# Mutating a minibinder against Clostridium botulinum glyoxalase

Target, glyoxalase from Clostridium botulinum: MKIKTLDHLVLTVRDINESINFYVNVLNMDLRMLNNECSLFYADKKINLHKRPGELQPCAKYPVPGSTDLCFEVESENPSETMENKINDLKNYINKKGILIEQGPVERVGSKGPMKSIYIRDPDENLIELSIYYN

Starting minibinder: NEEEEDLQSMLDLLIDISTDYKEAFEKSDEPAPEIAKNTFLIVIEAFKKKLKEADEELREEFEKKLKEALDFAKKNFNQ

Predicted starting complex, target first:
Amino acid sequence: MKIKTLDHLVLTVRDINESINFYVNVLNMDLRMLNNECSLFYADKKINLHKRPGELQPCAKYPVPGSTDLCFEVESENPSETMENKINDLKNYINKKGILIEQGPVERVGSKGPMKSIYIRDPDENLIELSIYYN
Amino acid sequence: NEEEEDLQSMLDLLIDISTDYKEAFEKSDEPAPEIAKNTFLIVIEAFKKKLKEADEELREEFEKKLKEALDFAKKNFNQ
């Protein structure tokens, strides 16, 4: 047995209207309904939203809104730009959306090597790391 | 089928959001009414995008159902 990939995850949210608004308008995810479940698609992956603990079964033992740290790799519109320009464009985008950058830019190491990151919060206070890889 | 169920679930979500708007508006629970209204528009666009991918028979059926859902939701927005 060998895990190939993380196919999807579930976020339990306090207010699904706030969560849909954030993930679609700020993070540019695509909203779909699949099997009566709210799904947010990004690339070839998805996040399912549950409106309350235990809404759908089976579920996490402790489906607490705000308990998750997520890192998303961000695709740059201008791949040939310097890291400085890429991260500044990201910061400007987030600021224009009215979202507080809690930390960053900072140097981090992700699954593919060195990256530069900023940190924001979603509506449930989940920690969202937005990262751009060197190379 | 699953495509029909997914489209119907989006319509159900639209109705739920309009109810959320009404409840938040009646309680003066700002900024929740504006957020619900913005989310309603997001779901409309997602529904229309999904509907463009559907075959003609399904598209005609759900365009009619969308109008019915919008008529219902309008009552909740026009407090």

All structures and effects on binding were computed by a model, not measured.

## 1. Binder position 2

Glutamine in place of Glu2 was predicted to be tolerated, and the starting sequence remained the working design. The glutamate had grazed target Asn35; the amide hydrogen-bonded to it without evident benefit.

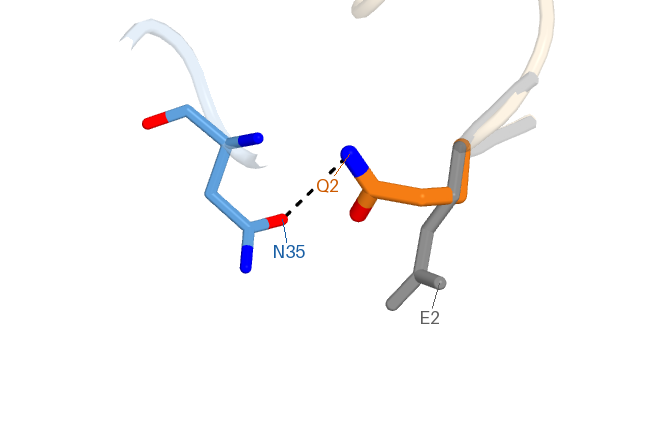
Glutamine (orange) in place of Glu2 (gray), with target Asn35 (blue). Throughout, dashed lines are the polar contacts of just the one model drawn; the description keeps to bonds found in a majority of the models.

## 2. Binder position 17

With leucine in place of Ile17, predicted affinity decreased sharply. Isoleucine had only brushed target Asn17, and the mutant could not be placed reliably, so the contacts did not explain the loss.

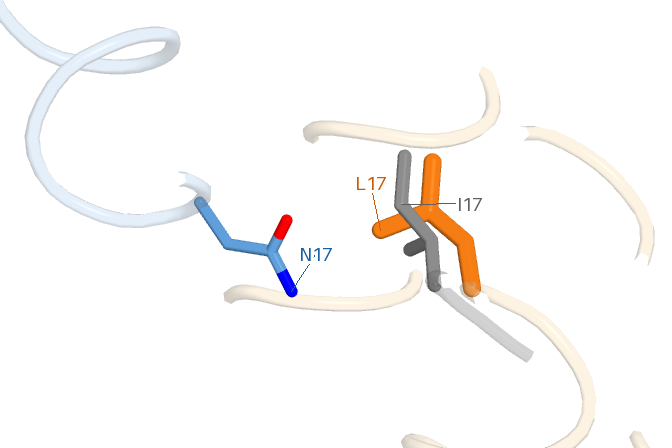
Leucine in place of Ile17, with target Asn17.

## 3. Binder positions 10, 39 and 50

Leucine in place of Met10, valine in place of Thr39 and glutamine in place of Lys50 were together computed to be favorable, and entered the working design.

Lys50 had held a positive charge near target Arg32. Neutral glutamine lay against that arginine and hydrogen-bonded to the backbone of target Met33, plausibly replacing repulsion with attraction. Val39 gave up threonine's hydrogen bond to the target Asn17 backbone, but extended its packing from Asn17 and Ile20 to Asn21. Leu10 kept contact with target Met33 while leaving Arg32. Contacts also shifted elsewhere, and no single mutation could be credited.

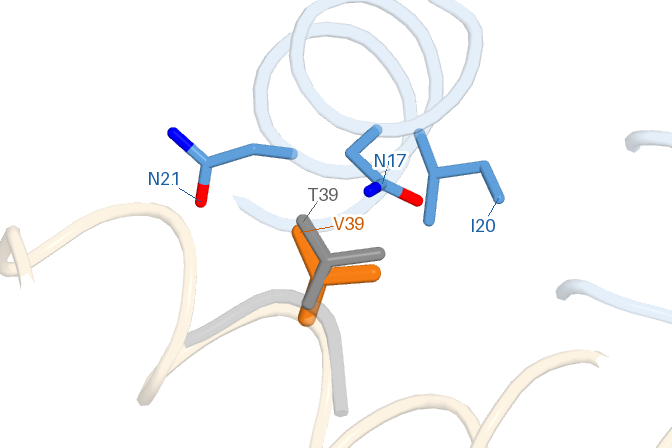
Valine in place of Thr39, with target Asn17, Ile20 and Asn21.

## 4. Binder positions 10, 38 and 50

Threonine in place of Leu10, with arginine in place of both Asn38 and Gln50, made the modelled interaction weaker. Thr10 still met target Met33, and Arg38 hardly reached the target. Arg50 retained the backbone hydrogen bond but returned a positive charge to the neighborhood of target Arg32, a likely contributor to the loss.

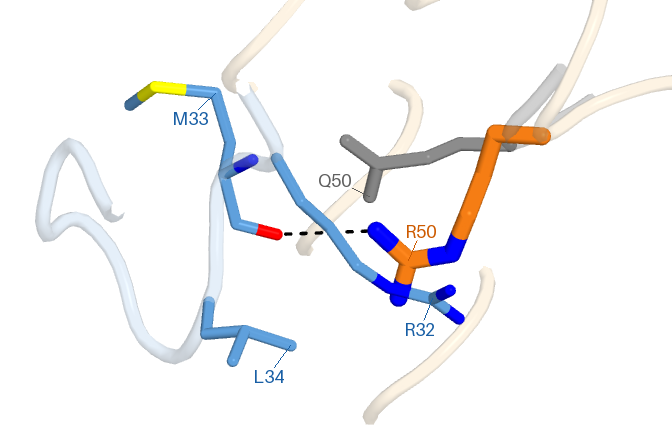
Arginine in place of Gln50, with target Arg32, Met33 and Leu34.

## 5. Binder positions 13 and 31

With methionine in place of Leu13 and arginine in place of Pro31, predicted affinity increased, and both were carried forward. Leucine had skimmed target Asn17 and Ile20, whereas the longer, flexible methionine reached target Cys38. Arginine formed a salt bridge with target Glu18, where proline had made no lasting contact. Either could have supplied the gain.

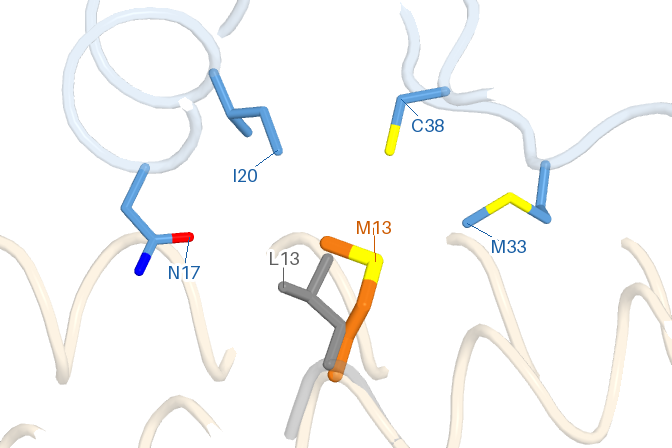
Methionine in place of Leu13, with target Asn17, Ile20, Met33 and Cys38.

## 6. Binder position 33

Methionine in place of Pro33 was predicted to be advantageous and joined the working design. Neither residue touched the target consistently. Elsewhere, binder Asp20 recovered a hydrogen bond to target Asn17, and binder Met13 left target Cys38. The benefit was presumably indirect, perhaps because removing proline's backbone constraint let the second helix settle differently.

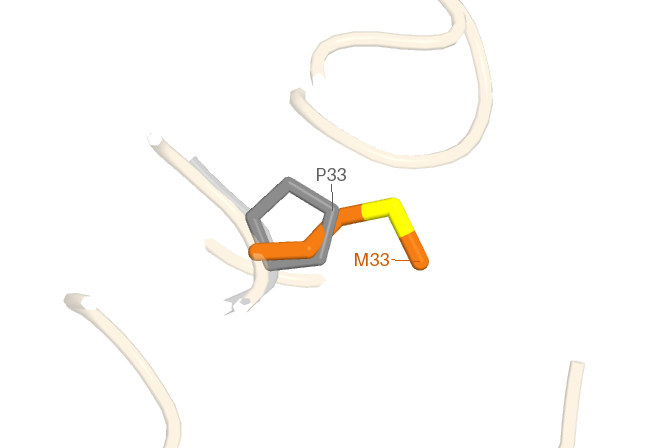
Methionine in place of binder Pro33.

## 7. Binder positions 2, 9 and 36

Glutamine in place of Glu2, with leucine in place of both Ser9 and Ala36, left predicted affinity about level, and none was kept. Leu9 traded serine's hydrogen bond to target Asn36 for packing, while Gln2 bonded to that asparagine. Leu36 reached target Asn17 as binder Asp20 lost its bond there. Gains and losses may have cancelled.

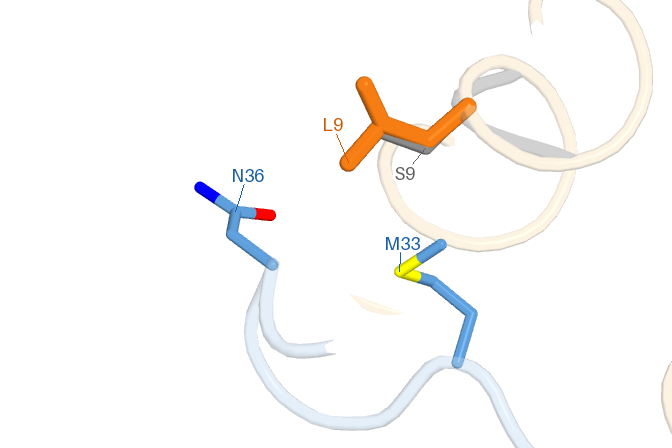
Leucine in place of Ser9, with target Met33 and Asn36.

## 8. Binder positions 10, 31 and 42

Alanine in place of Leu10, phenylalanine in place of Arg31 and tryptophan in place of Ile42 were computed to be strongly unfavorable as a set. Ile42 had rested on the nonpolar patch of target Ile20, Val24 and Leu31. The bulky indole kept Val24 but otherwise met polar Asn21 and Asn25, probably a poorer match. Ala10 offered target Met33 less surface, while Arg31 had already lost its steady contact in the working design.

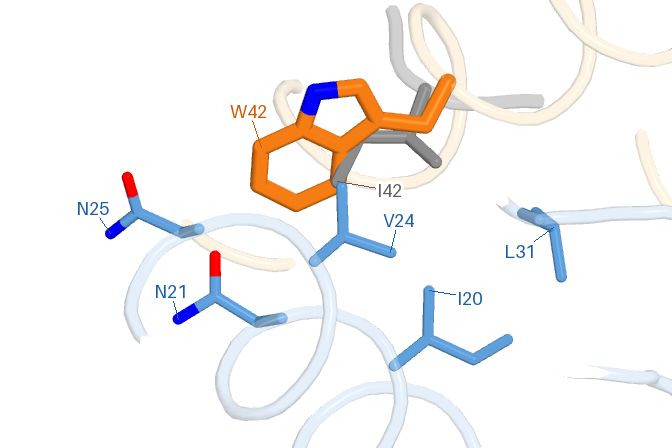
Tryptophan in place of Ile42, with target Ile20, Asn21, Val24, Asn25 and Leu31.

## 9. Binder positions 52 and 68

Alanine in place of Lys52 and valine in place of Glu68 gave a design about equal by the score, which was not adopted. Neither position engaged the target before or after.

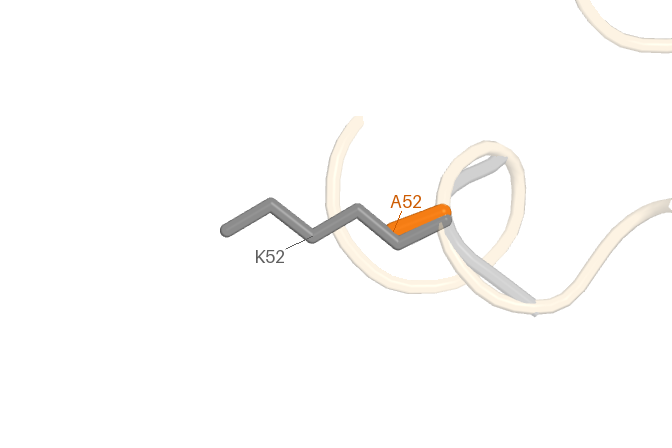
Alanine in place of binder Lys52.

## 10. Binder positions 17 and 53

Phenylalanine in place of Ile17 and asparagine in place of Glu53 were predicted to be severely damaging. The ring lay against target Asn17, but the shorter, neutral Asn53 lost the salt bridge that glutamate made with target Arg32. Given the earlier sensitivity of position 17, both mutations may have contributed.

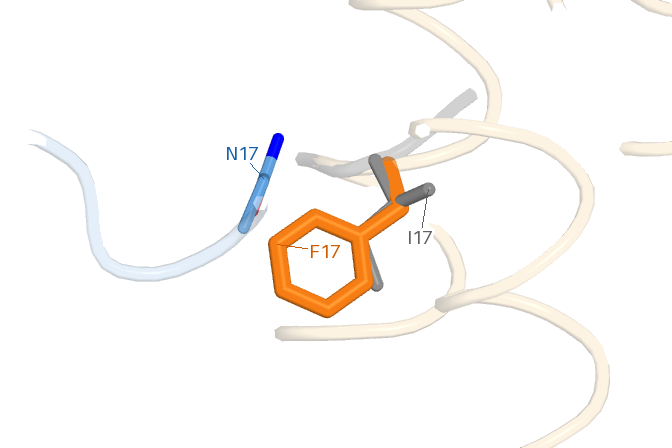
Phenylalanine in place of Ile17, with target Asn17.

## 11. Binder positions 17, 46 and 53

A design with glutamine in place of Ile17, glutamate in place of Ala46 and asparagine in place of Glu53 was inferior by the score. Gln17 hydrogen-bonded to target Asn17. Glu46 exchanged alanine's contact with target Leu31 for packing on Arg32 and a bond to the Met33 backbone. These additions apparently could not compensate, as binder positions 50 and 53 both lost hold of target Arg32.

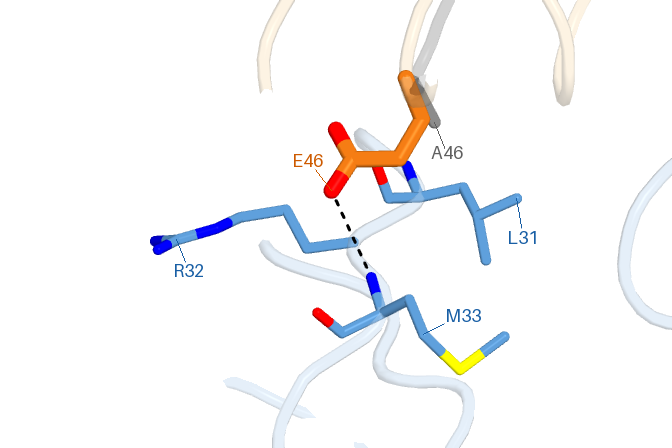
Glutamate in place of Ala46, with target Leu31, Arg32 and Met33.

## 12. Binder position 71

Glutamate in place of Asp71 was computed to be roughly neutral, and the working design stood. The mutation conserved the charge at a third-helix position with no stable target contact.

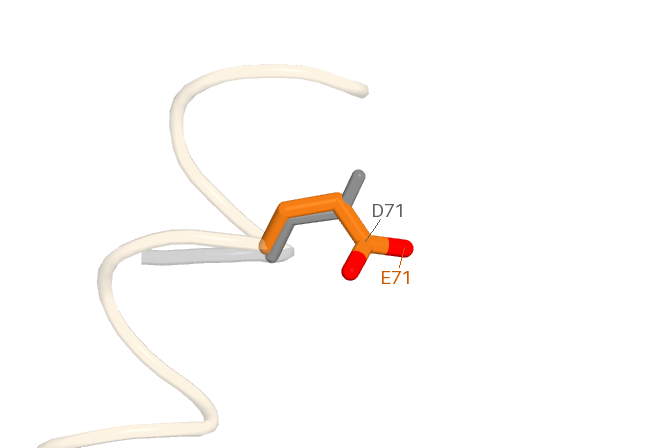
Glutamate in place of binder Asp71.

## 13. Binder positions 17, 46 and 50

With asparagine in place of each of Ile17, Ala46 and Gln50, the modelled interaction became much weaker. The first two asparagines hydrogen-bonded to target Asn17 and the target Leu31 backbone, respectively. Asn50, one methylene shorter than glutamine, no longer reached target Arg32 or Met33, and the salt bridge from binder Glu53 also disappeared. Reach seemed to matter as well as the amide itself.

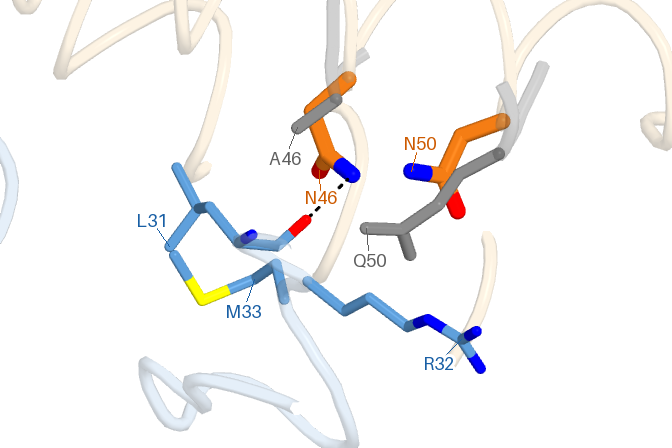
Asparagine in place of Ala46 and Gln50, with target Leu31, Arg32 and Met33.

## 14. Binder positions 2 and 53

Tyrosine in place of Glu2 and isoleucine in place of Glu53 decreased predicted affinity. Tyrosine gained packing against target Asn35, but nonpolar isoleucine could not pair with target Arg32, the likelier source of the loss.

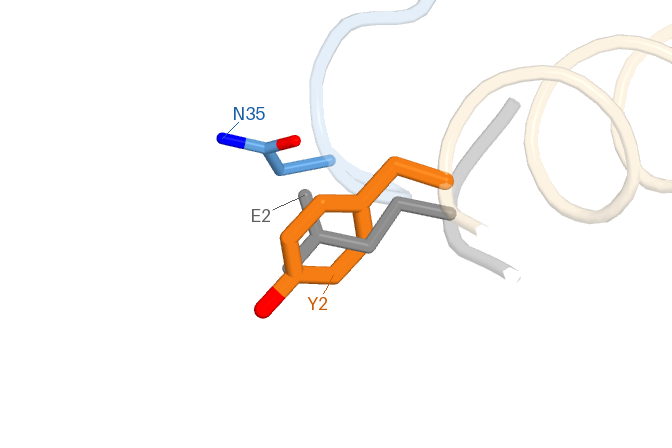
Tyrosine in place of Glu2, with target Asn35.

## 15. Binder position 2

Glutamine in place of Glu2, now alone on the current working design, left the modelled interaction essentially unchanged and was not retained. Closer contact with target Asn35 again counted for little.

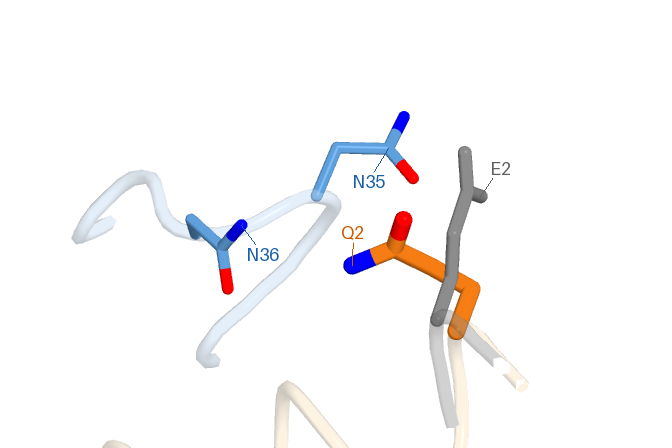
Glutamine in place of Glu2, with target Asn35 and Asn36.

## 16. Binder positions 9, 10 and 53

Combining alanine in place of Ser9, isoleucine in place of Leu10 and phenylalanine in place of Glu53 was computed to be unfavorable. Ile10 preserved contact with target Met33, but Ala9 loosened it and lacked the hydroxyl that had bonded to target Asn36. The salt bridge to target Arg32 vanished too, and a new one between binder Lys49 and target Asp30 evidently did not make up the difference.

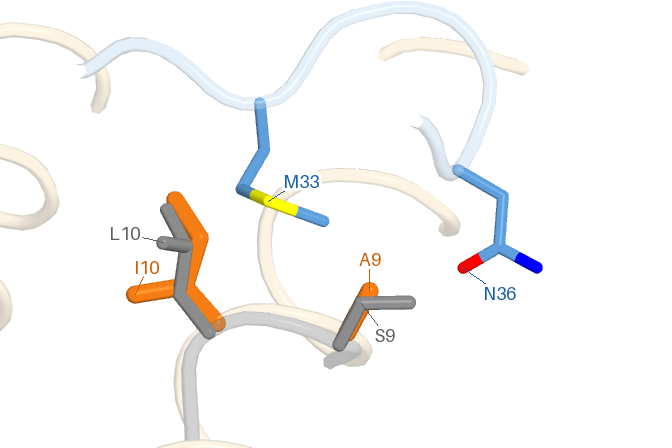
Alanine in place of Ser9 and isoleucine in place of Leu10, with target Met33 and Asn36.

## 17. Binder positions 5 and 35

Histidine in place of both Glu5 and Ile35 was predicted to be damaging. Position 5 had no regular partner either way, which made position 35 the likelier cause. Isoleucine had covered target Asn17 and Glu18, whereas the more polar histidine only grazed Asn21. Binder Asp20, Asn38 and Val39 also lost contacts along the same target helix.

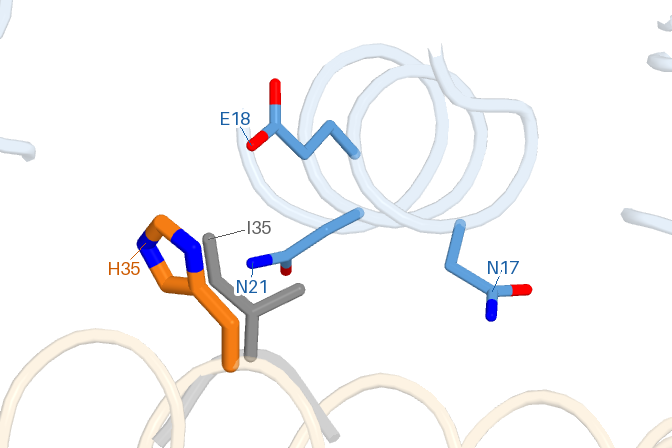
Histidine in place of Ile35, with target Asn17, Glu18 and Asn21.

## 18. Binder positions 38, 46 and 53

Leucine in place of both Asn38 and Ala46, with serine in place of Glu53, was far inferior by the score. Leu38 could not keep the hydrogen bond to target Asn21, nor Ser53 the salt bridge to target Arg32. Leu46 spread from target Leu31 onto Arg32, possibly displacing binder Gln50, which lost its packing there.

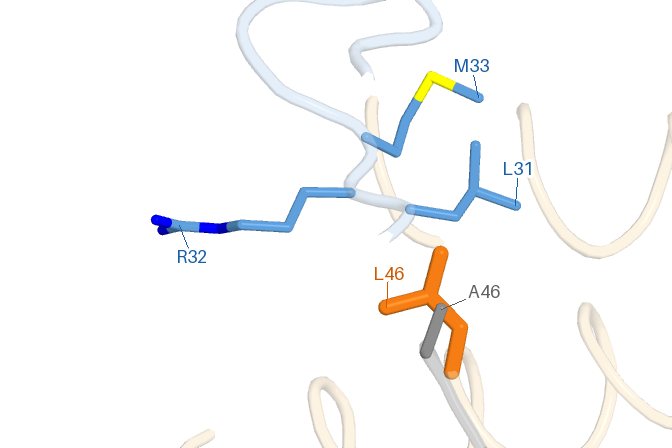
Leucine in place of Ala46, with target Leu31, Arg32 and Met33.

## The final design

Design 6 was the best overall, far superior to the start by the score and with a confidently predicted interface. Its new residues were Leu10, Met13, Arg31, Met33, Val39 and Gln50.

Final sequence: NEEEEDLQSLLDMLIDISTDYKEAFEKSDERAMEIAKNVFLIVIEAFKKQLKEADEELREEFEKKLKEALDFAKKNFNQ

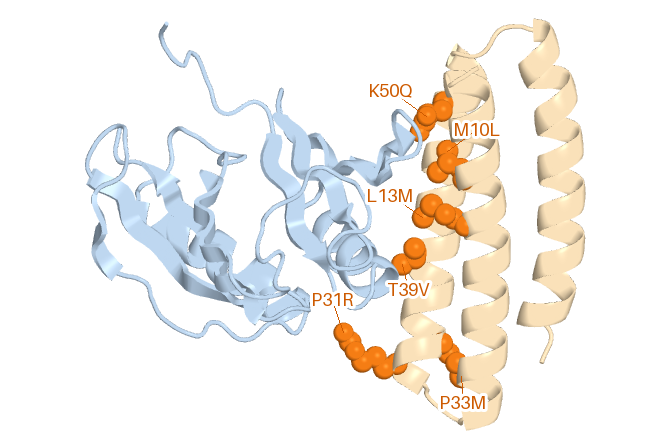
The final complex, with the target pale blue, the binder pale orange and side chains that differ from the start as orange spheres.

## What the target wants from a binder

Around target Arg32, the predictions favored a long, neutral amide at binder position 50, able to reach the target Met33 backbone, and a glutamate at 53 to pair with the arginine. Every design that lost this salt bridge fared worse, although Glu53 was never mutated alone.

They also favored compact aliphatic residues along the binder's second helix: Ile35 and Val39 against the target helix from Asn17 to Asn21, Ile42 on target Ile20, Val24 and Leu31, and small Ala46 on Leu31. From the first helix, nonpolar Leu10 and Met13 covered target Met33. Polar binder residues completed the interface, with Asp6 and Ser9 bonding to the target's Asn35–Asn36 loop, Asp20 to target Asn17 and Asn38 to target Asn21. Two preferences lay beyond what direct contacts explained: isoleucine at binder position 17, and methionine over proline at 33.

Largely on the evidence of combined mutations, the predictions argued against a positive or shortened side chain at binder position 50, aromatic rings at 35 or 42, and larger residues at 46. Added contacts offered no predicted gain at position 2, and elsewhere they often failed to repay the loss of established ones.